Biochemist: The target is a helix-turn-helix transcriptional regulator from Actinomycetes, possibly just one domain of it.

Its sequence is: MPSGPRSTGPEPVTDVHDADHRAAPVPLPPEQVMTAAGGLLRALSAPLRIGIVLQLREGPRCVHELVDALGVTQPLVSQHLRVLKSSGVVSSHRQGREMRYELLDGHLLNIVEAAVGHAEEQ

The starting minibinder, 87 residues long, is: SDNMTDEELIARKRRKVEREVPGWTAAQILAYIEEIETAIAAYRAEIARIENSAEIDEDIIEELEVLIGLLKANLVVLKELYEAARQ

This is the structural model for those sequences.
């Protein structure tokens, strides 16, 4: 029977003398933060948009690189890139005759990788 | 450089299409042409909407114009392939 992972660092000290301690409600962030987080998760809910985020892992990509990697049409990739940009997942800048896209921050990649990792365990 | 000409952009797109579309029927090429034309029309309508708004977001207009340019280069190549395929 496998045991769970062992912690090698110090654990938080718990006071076992609080026998009647009740679990306190977890403080919530402001409502607008929760609403924005919900919008972000909705933007990441499409498989093609997950694929786009994963292709941006190593840095900025232009539209044709994403088309090649994902094997779909250019209008479809561009449509999903606009959804990701409007939702704050990616930013874009013009480079000559091309548009390059990149993740706004590393938390976005972490969210997608966690979801993919969870799905792979199923 | 960043100042690629229309001819250079089209040549790059032709090489890519020739790698990826061998064996497409004229009907498949036409369907893709129509998808691209629909996307261009939608982007132009969005630019017009933004230009008539109280807050003109020039960053979005620039993005849409670049995307239209890429679609136009694709369209040039696909229309050539469509004519060849239907003959």
């Amino acid at each position: 029977m496998p045991s769970g992972p062992r912690s090698t660092g110090p654990e938080p000290v718990t006071d076992v003398h609080d026998a009647d301690h009740r679990a306190a409600p977890v403080p919530l962030p402001p409502e607008q933060v929760m609403t924005a987080a919900g919008g972000l998760l909705r933007a990441l809910s499409a498989p093609l948009r997950i694929g786009i985020v994963l292709q941006l892992r190593e840095g900025p990509r232009c539209v044709h690189e994403l088309v090649d990697a994902l094997g779909v049409t250019q209008p479809l990739v561009s449509q999903h890139l606009r959804v990701l940009k409007s939702s704050g997942v990616v930013s874009s800048h013009r480079q000559g005759r091309e548009m390059r896209y990149e993740l706004l921050d590393g938390h976005l990649l972490n969210i997608v990788e966690a979801a993919v990792g969870h799905a792979e365990e199923q | 450089s960043d100042n690629m000409t229309d001819e250079e952009l089209i040549a790059r797109k032709r090489r890519k299409v020739e790698r990826e579309v061998p064996g497409w029927t004229a009907a498949q090429i036409l369907a893709y042409i129509e998808e691209i034309e629909t996307a261009i029309a939608a982007y132009r309508a969005e630019i017009a909407r933004i230009e008539n708004s109280a807050e003109i977001d020039e960053d979005i207009i620039e993005e849409l114009e670049v995307l239209i340019g890429l679609l136009k280069a694709n369209l040039v190549v696909l229309k050539e392939l469509y004519e060849a395929a239907r003959q």

Where does the binder sit?

Structural biologist: Its three helices cover a mostly helical site. The target offers Thr73, Gln74 and Pro75, acidic Asp68, basic Arg82 and Lys85, and a strand-and-loop stretch from Arg94 to Met99. Every structure and binding verdict here comes from computation rather than experiment.

Biochemist: Which way does affinity move with D6Y and L71Y?

Structural biologist: Downward, the predictions say, so the start remains the current lead. Binder Asp6, in helix 1, forms a salt bridge with target Arg97, and Leu71, in helix 3, rests against target Gln74 and Pro75. The mutant cannot be placed reliably, so contacts cannot tell us which tyrosine is responsible.

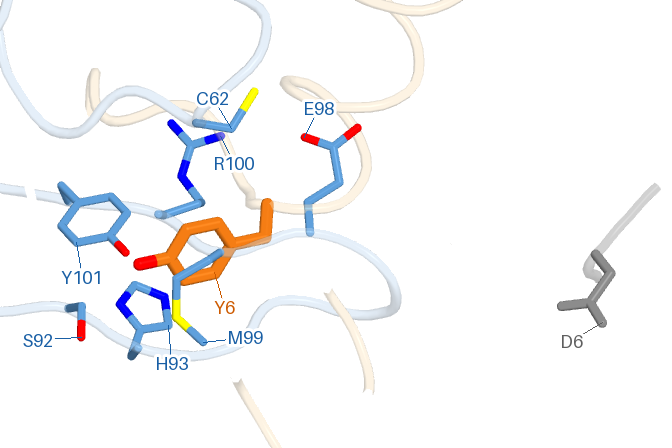
D6Y is laid onto the earlier pose near target Glu98, Met99 and Arg100, with the old side chain gray, the new one orange and target residues blue. These views use one predicted model apiece and draw its polar contacts as dashes; a bond that most other predictions lack is treated as absent in the text.

Biochemist: Could K16V with I60D weaken the interaction?

Structural biologist: Unlikely; the pair is predicted to strengthen it greatly, and becomes the current lead. In helix 1, Val16 gives up lysine's salt bridge to target Asp68. In helix 3, Asp60 pairs with target Lys85, where isoleucine had no lasting contact. Binder Lys13 also gains a hydrogen bond to target Gln74. The new charge pair plausibly helps, but neither mutation is tested alone.

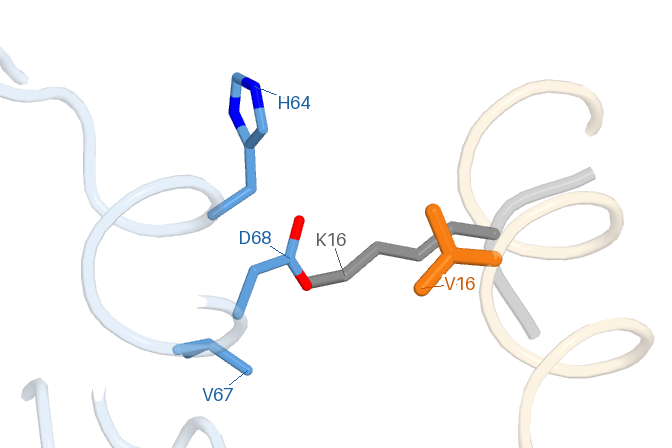
K16V is shown with target His64, Val67 and Asp68.

Biochemist: If the D6E mutant were built, would it beat the current lead?

Structural biologist: Probably not; they are predicted to be about even, so Asp6 stays. The longer glutamate keeps the charge but only grazes target Arg97, suggesting that aspartate's salt bridge there contributes little.

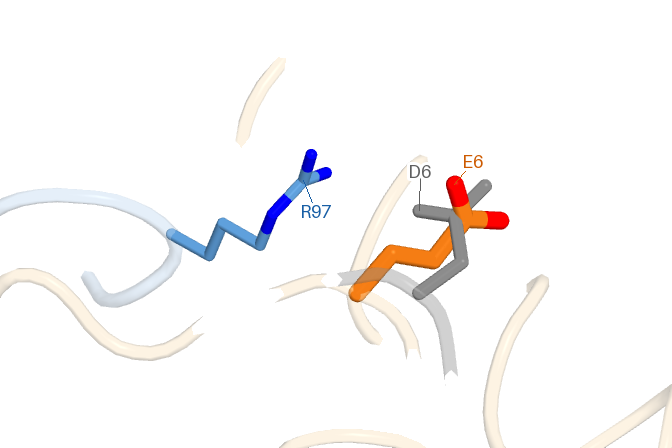
D6E is shown with target Arg97.

Biochemist: Does A39T with V66L enhance binding?

Structural biologist: No, it sharply reduces predicted binding, and neither is kept. Thr39, in helix 2, touches target Pro75 as alanine did. Leu66, in helix 3, keeps target Arg94 and Met99 but trades Glu98 for Arg97. Binder Glu35 loses its hydrogen bond and packing with target Thr73. Added bulk at either position may shift helix 2.

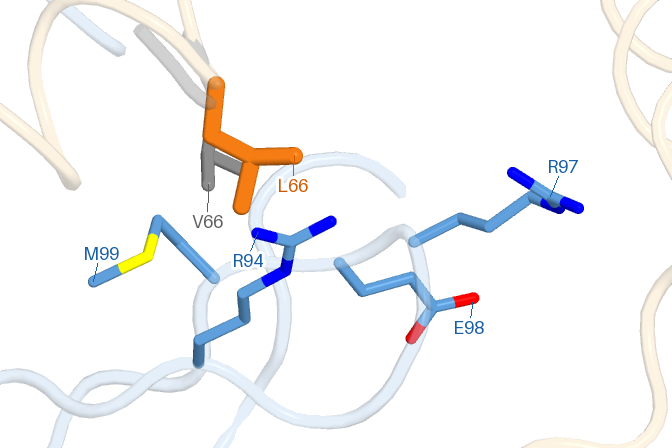
V66L is shown with target Arg94, Arg97, Glu98 and Met99.

Biochemist: Does L70Q weaken binding?

Structural biologist: No, modelled binding looks unaffected, and the current lead stands. Leu70, in helix 3, lies against target Val63 and makes a backbone hydrogen bond to target Gln74. Glutamine instead hydrogen-bonds to Gln74 and the backbone of target Arg97, perhaps offsetting the lost hydrophobic contact.

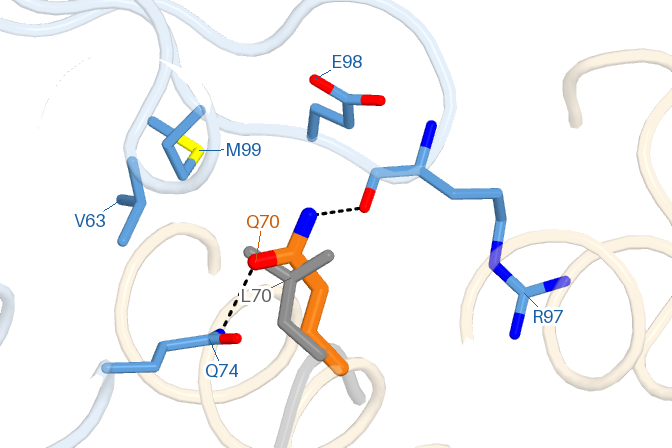
L70Q is shown with target Val63, Gln74 and Arg97.

Biochemist: And where does affinity go with L70F?

Structural biologist: Steeply downward in the predictions, so Leu70 stays. Phenylalanine leans on target Gln74 and Glu98, without leucine's Val63 contact or backbone hydrogen bond, and binder Tyr32 comes off target Pro75. The rigid ring may fit poorly, and it cannot compensate with hydrogen bonds as glutamine might.

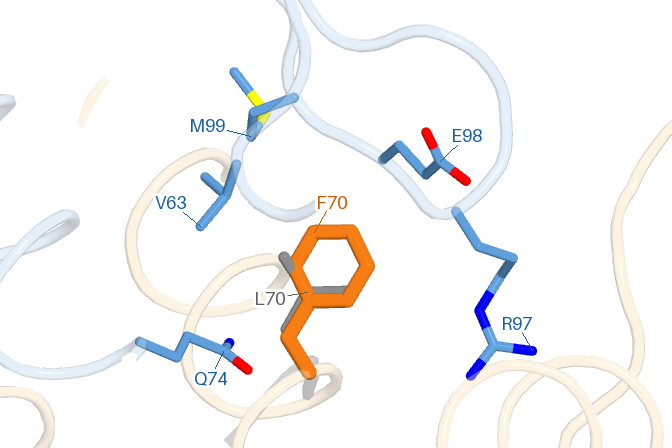
L70F is shown with target Val63, Gln74 and Glu98.

Biochemist: Could E20L weaken the interaction?

Structural biologist: Unlikely; it is expected to strengthen it, and joins the current lead. Glu20, in helix 1, has no stable partner by this stage, whereas leucine settles against target Gly71, Val72 and Thr73. Binder Val16 gains packing with target His64 and Val67, and binder Arg19 with target Asp68, although binder Asp60 loses its bridge to Lys85. A nonpolar side chain seems to seat helix 1 better against this loop.

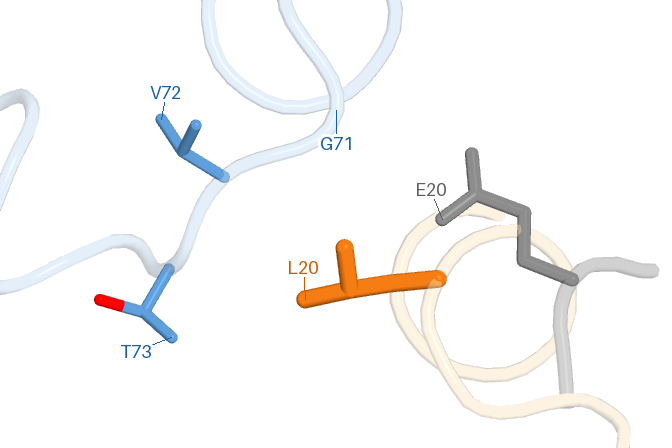
E20L is shown with target Gly71, Val72 and Thr73, with the old binder laid onto the new pose.

Biochemist: Would an L71I mutant, once built, outdo the current lead?

Structural biologist: Probably not; it is predicted to fall short, so Leu71 remains. Leucine contacts target Gln74 and Pro75, while isoleucine only brushes Gln74. Binder Leu67 replaces Tyr43 against target Arg82, and binder Met4 gains packing with target Arg97. Branching nearer the backbone probably leaves isoleucine poorly shaped to reach Pro75.

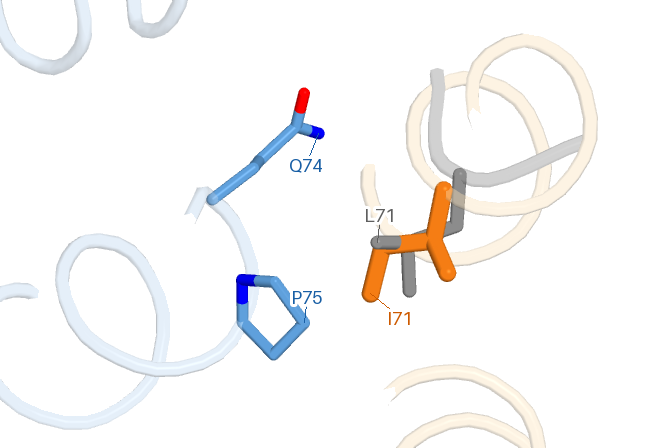
L71I is shown with target Gln74 and Pro75.

Biochemist: Does I36S improve binding?

Structural biologist: Yes, it improves computed binding and is carried forward. Ile36, in helix 2, presses on target Pro75, which serine hardly reaches. Binder Asp60 regains its bridge to target Lys85, while binder Ala39, Tyr43 and Asn74 lose contacts with target Pro75, Arg82 and Gln74, respectively. A smaller residue may let the binder resettle, but these contacts don't clearly explain the gain.

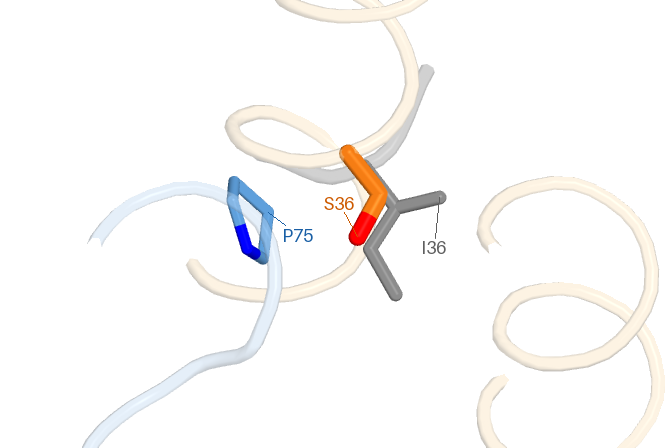
I36S is shown with target Pro75.

Biochemist: Does R19Y weaken binding?

Structural biologist: Yes, it is predicted to, so Arg19 stays. This helix 1 arginine lies against target Asp68 and forms a salt bridge with it; uncharged tyrosine scarcely meets it. Binder Leu20 and Glu35 also lose packing with target Thr73, so the charge pair may steady neighbouring contacts.

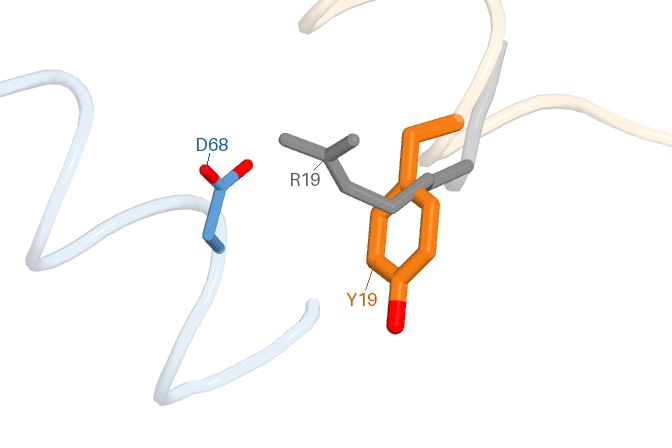
R19Y is shown with target Asp68.

Biochemist: In which direction do K13Q and L71M take affinity?

Structural biologist: Upward, as modelled, and both enter the current lead. In helix 1, Gln13 drops lysine's hydrogen bond to target Gln74 and just skims target His64. Met71 preserves the packing with target Gln74 and Pro75 and adds a backbone hydrogen bond to Gln74, which binder Asn74 also bonds to again. Flexible methionine may suit this spot, though the credit cannot be divided between the mutations.

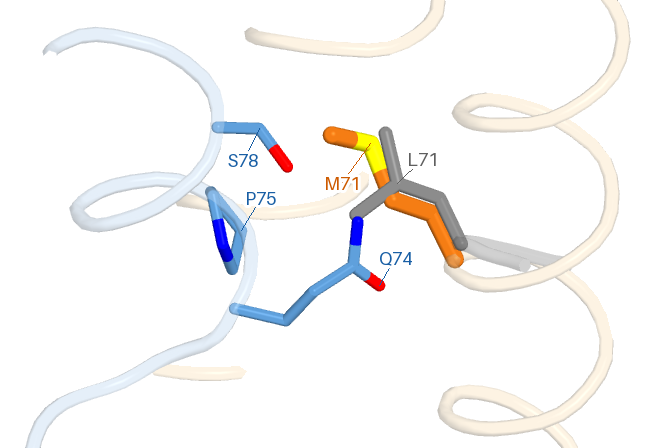
L71M is shown with target Gln74, Pro75 and Ser78.

Biochemist: Could Y32T loosen the interaction?

Structural biologist: Unlikely; predicted binding stays similar, and Tyr32 is retained. From helix 2, tyrosine covers target Thr73 and Pro75 and hydrogen-bonds to the Gln74 backbone. Threonine keeps only Thr73, against which binder Glu35 stops packing. Despite its contacts, the ring appears dispensable.

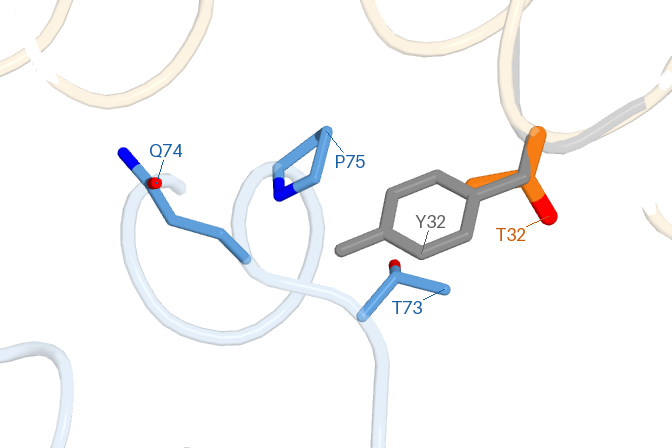
Y32T is shown with target Thr73, Gln74 and Pro75.

Biochemist: Suppose a mutant with Y43H and E58Y were made. Would it beat the current lead?

Structural biologist: Probably not; the predictions put them level, and neither mutation is adopted. Tyr43, in helix 2, only skirts target Ser78, Gln79 and Arg82, and histidine just grazes Arg82. Position 58, in helix 3, has no persistent target contact either way. Both look peripheral.

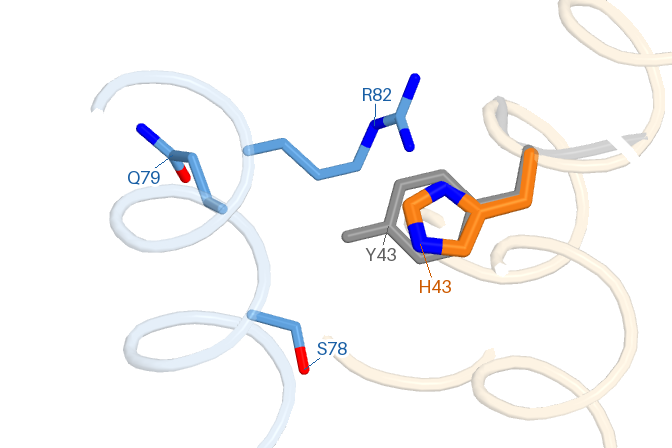
Y43H is shown with target Ser78, Gln79 and Arg82.

Biochemist: Does V66L alone enhance binding?

Structural biologist: No, computed binding is essentially unaltered, so Val66 stays. Leucine again swaps target Glu98 for Arg97 while keeping Arg94 and Met99. Binder Leu9 and Leu70 pick up target Arg97 and Glu98, respectively, and binder Glu63 trades packing with target Lys85 for a hydrogen bond to Ser92. This casts suspicion on A39T in the earlier pair, although the surrounding design has since changed.

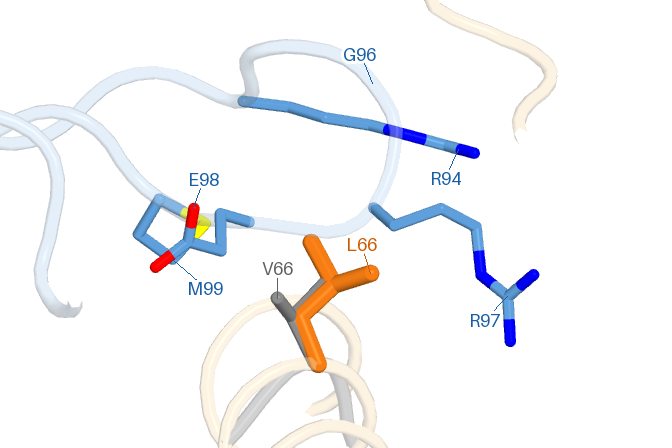
V66L is shown with target Arg94, Gly96, Arg97, Glu98 and Met99.

Biochemist: Is binding weaker with L9E?

Structural biologist: Yes, it is expected to be, and Leu9 is kept. This helix 1 leucine hardly meets target Arg97; glutamate lies against it, but without a salt bridge. Binder Leu67 gains contact with target Arg82, while binder Arg12 loses its hydrogen bond to target His64. Perhaps the new acid diverts nearby Arg12.

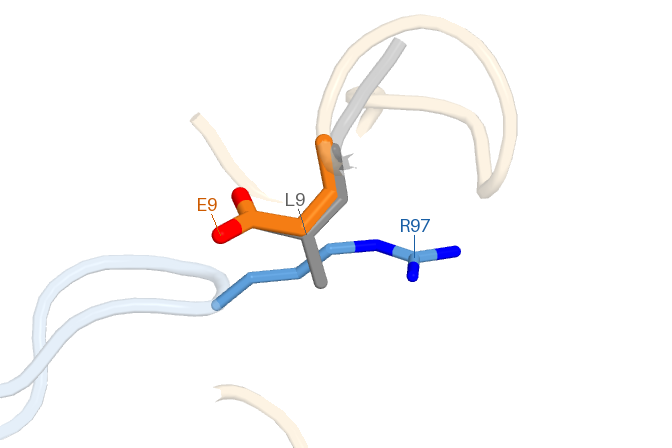
L9E is shown with target Arg97.

Biochemist: Which way does affinity shift with S1N and E62D?

Structural biologist: Predicted affinity stays about where it is, and the current lead holds. At the binder's N terminus, asparagine loses serine's faint contact with target Gln95. In helix 3, Asp62 packs and forms a salt bridge with target Arg94, which glutamate only brushed. Such a bridge may barely repay the cost of shedding water.

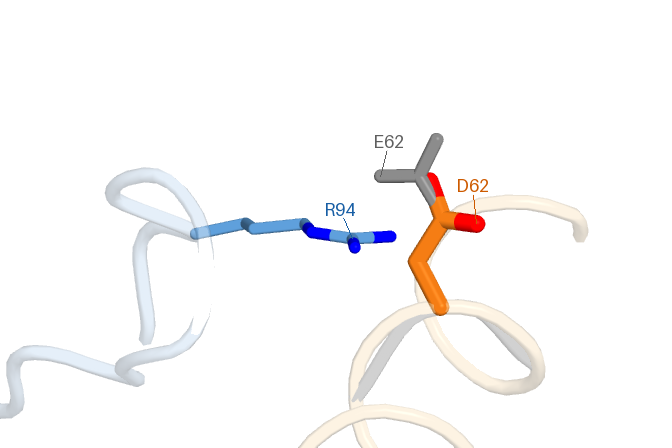
E62D is shown with target Arg94.

Biochemist: So which design ranks highest overall?

Structural biologist: The one carrying K13Q, K16V, E20L, I36S, I60D and L71M. It is predicted to bind far better than the start, with a confidently modelled interface.

Its sequence is: SDNMTDEELIARQRRVVERLVPGWTAAQILAYIEESETAIAAYRAEIARIENSAEIDEDDIEELEVLIGLMKANLVVLKELYEAARQ

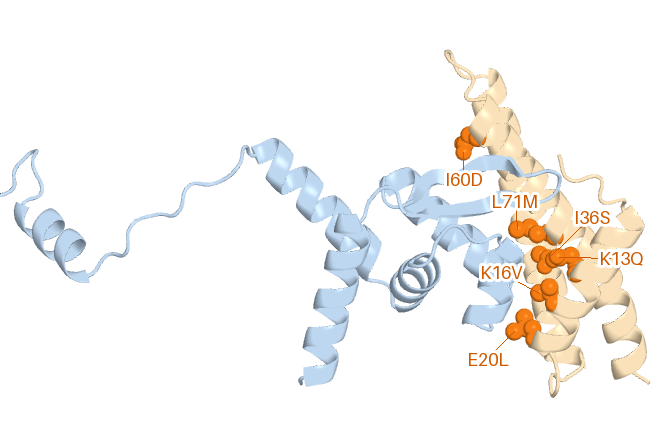
The final complex shows the target in pale blue and the binder in pale orange, with side chains that differ from the start as orange spheres.

Biochemist: What does this target want from a binder?

Structural biologist: On helix 1, the predictions favor nonpolar packing beside complementary charge: Leu20 on the target's Gly71 to Thr73 loop, Val16 on target His64 and Val67, Arg19 paired with target Asp68, and Arg12 reaching target His64 and Glu98. On helix 2, they favor small serine over isoleucine at 36, with Glu35 hydrogen-bonded to target Thr73.

On helix 3, the favored design sets acidic Asp60 and Glu63 against target Arg82 and Lys85. Nonaromatic hydrophobic residues supply the packing: Val66 on target Met99, Leu70 on target Val63, and Met71 on target Gln74 and Pro75. Glutamine is tolerated at 70, and Gln13, Val16, Asp60 and Met71 are supported only as members of pairs.

The predictions argue against phenylalanine at binder position 70, isoleucine at 71, tyrosine at 19 and glutamate at 9, and against D6Y with L71Y or A39T with V66L. They appear to reward side chains that let neighbouring contacts form, more than the simple addition of another salt bridge.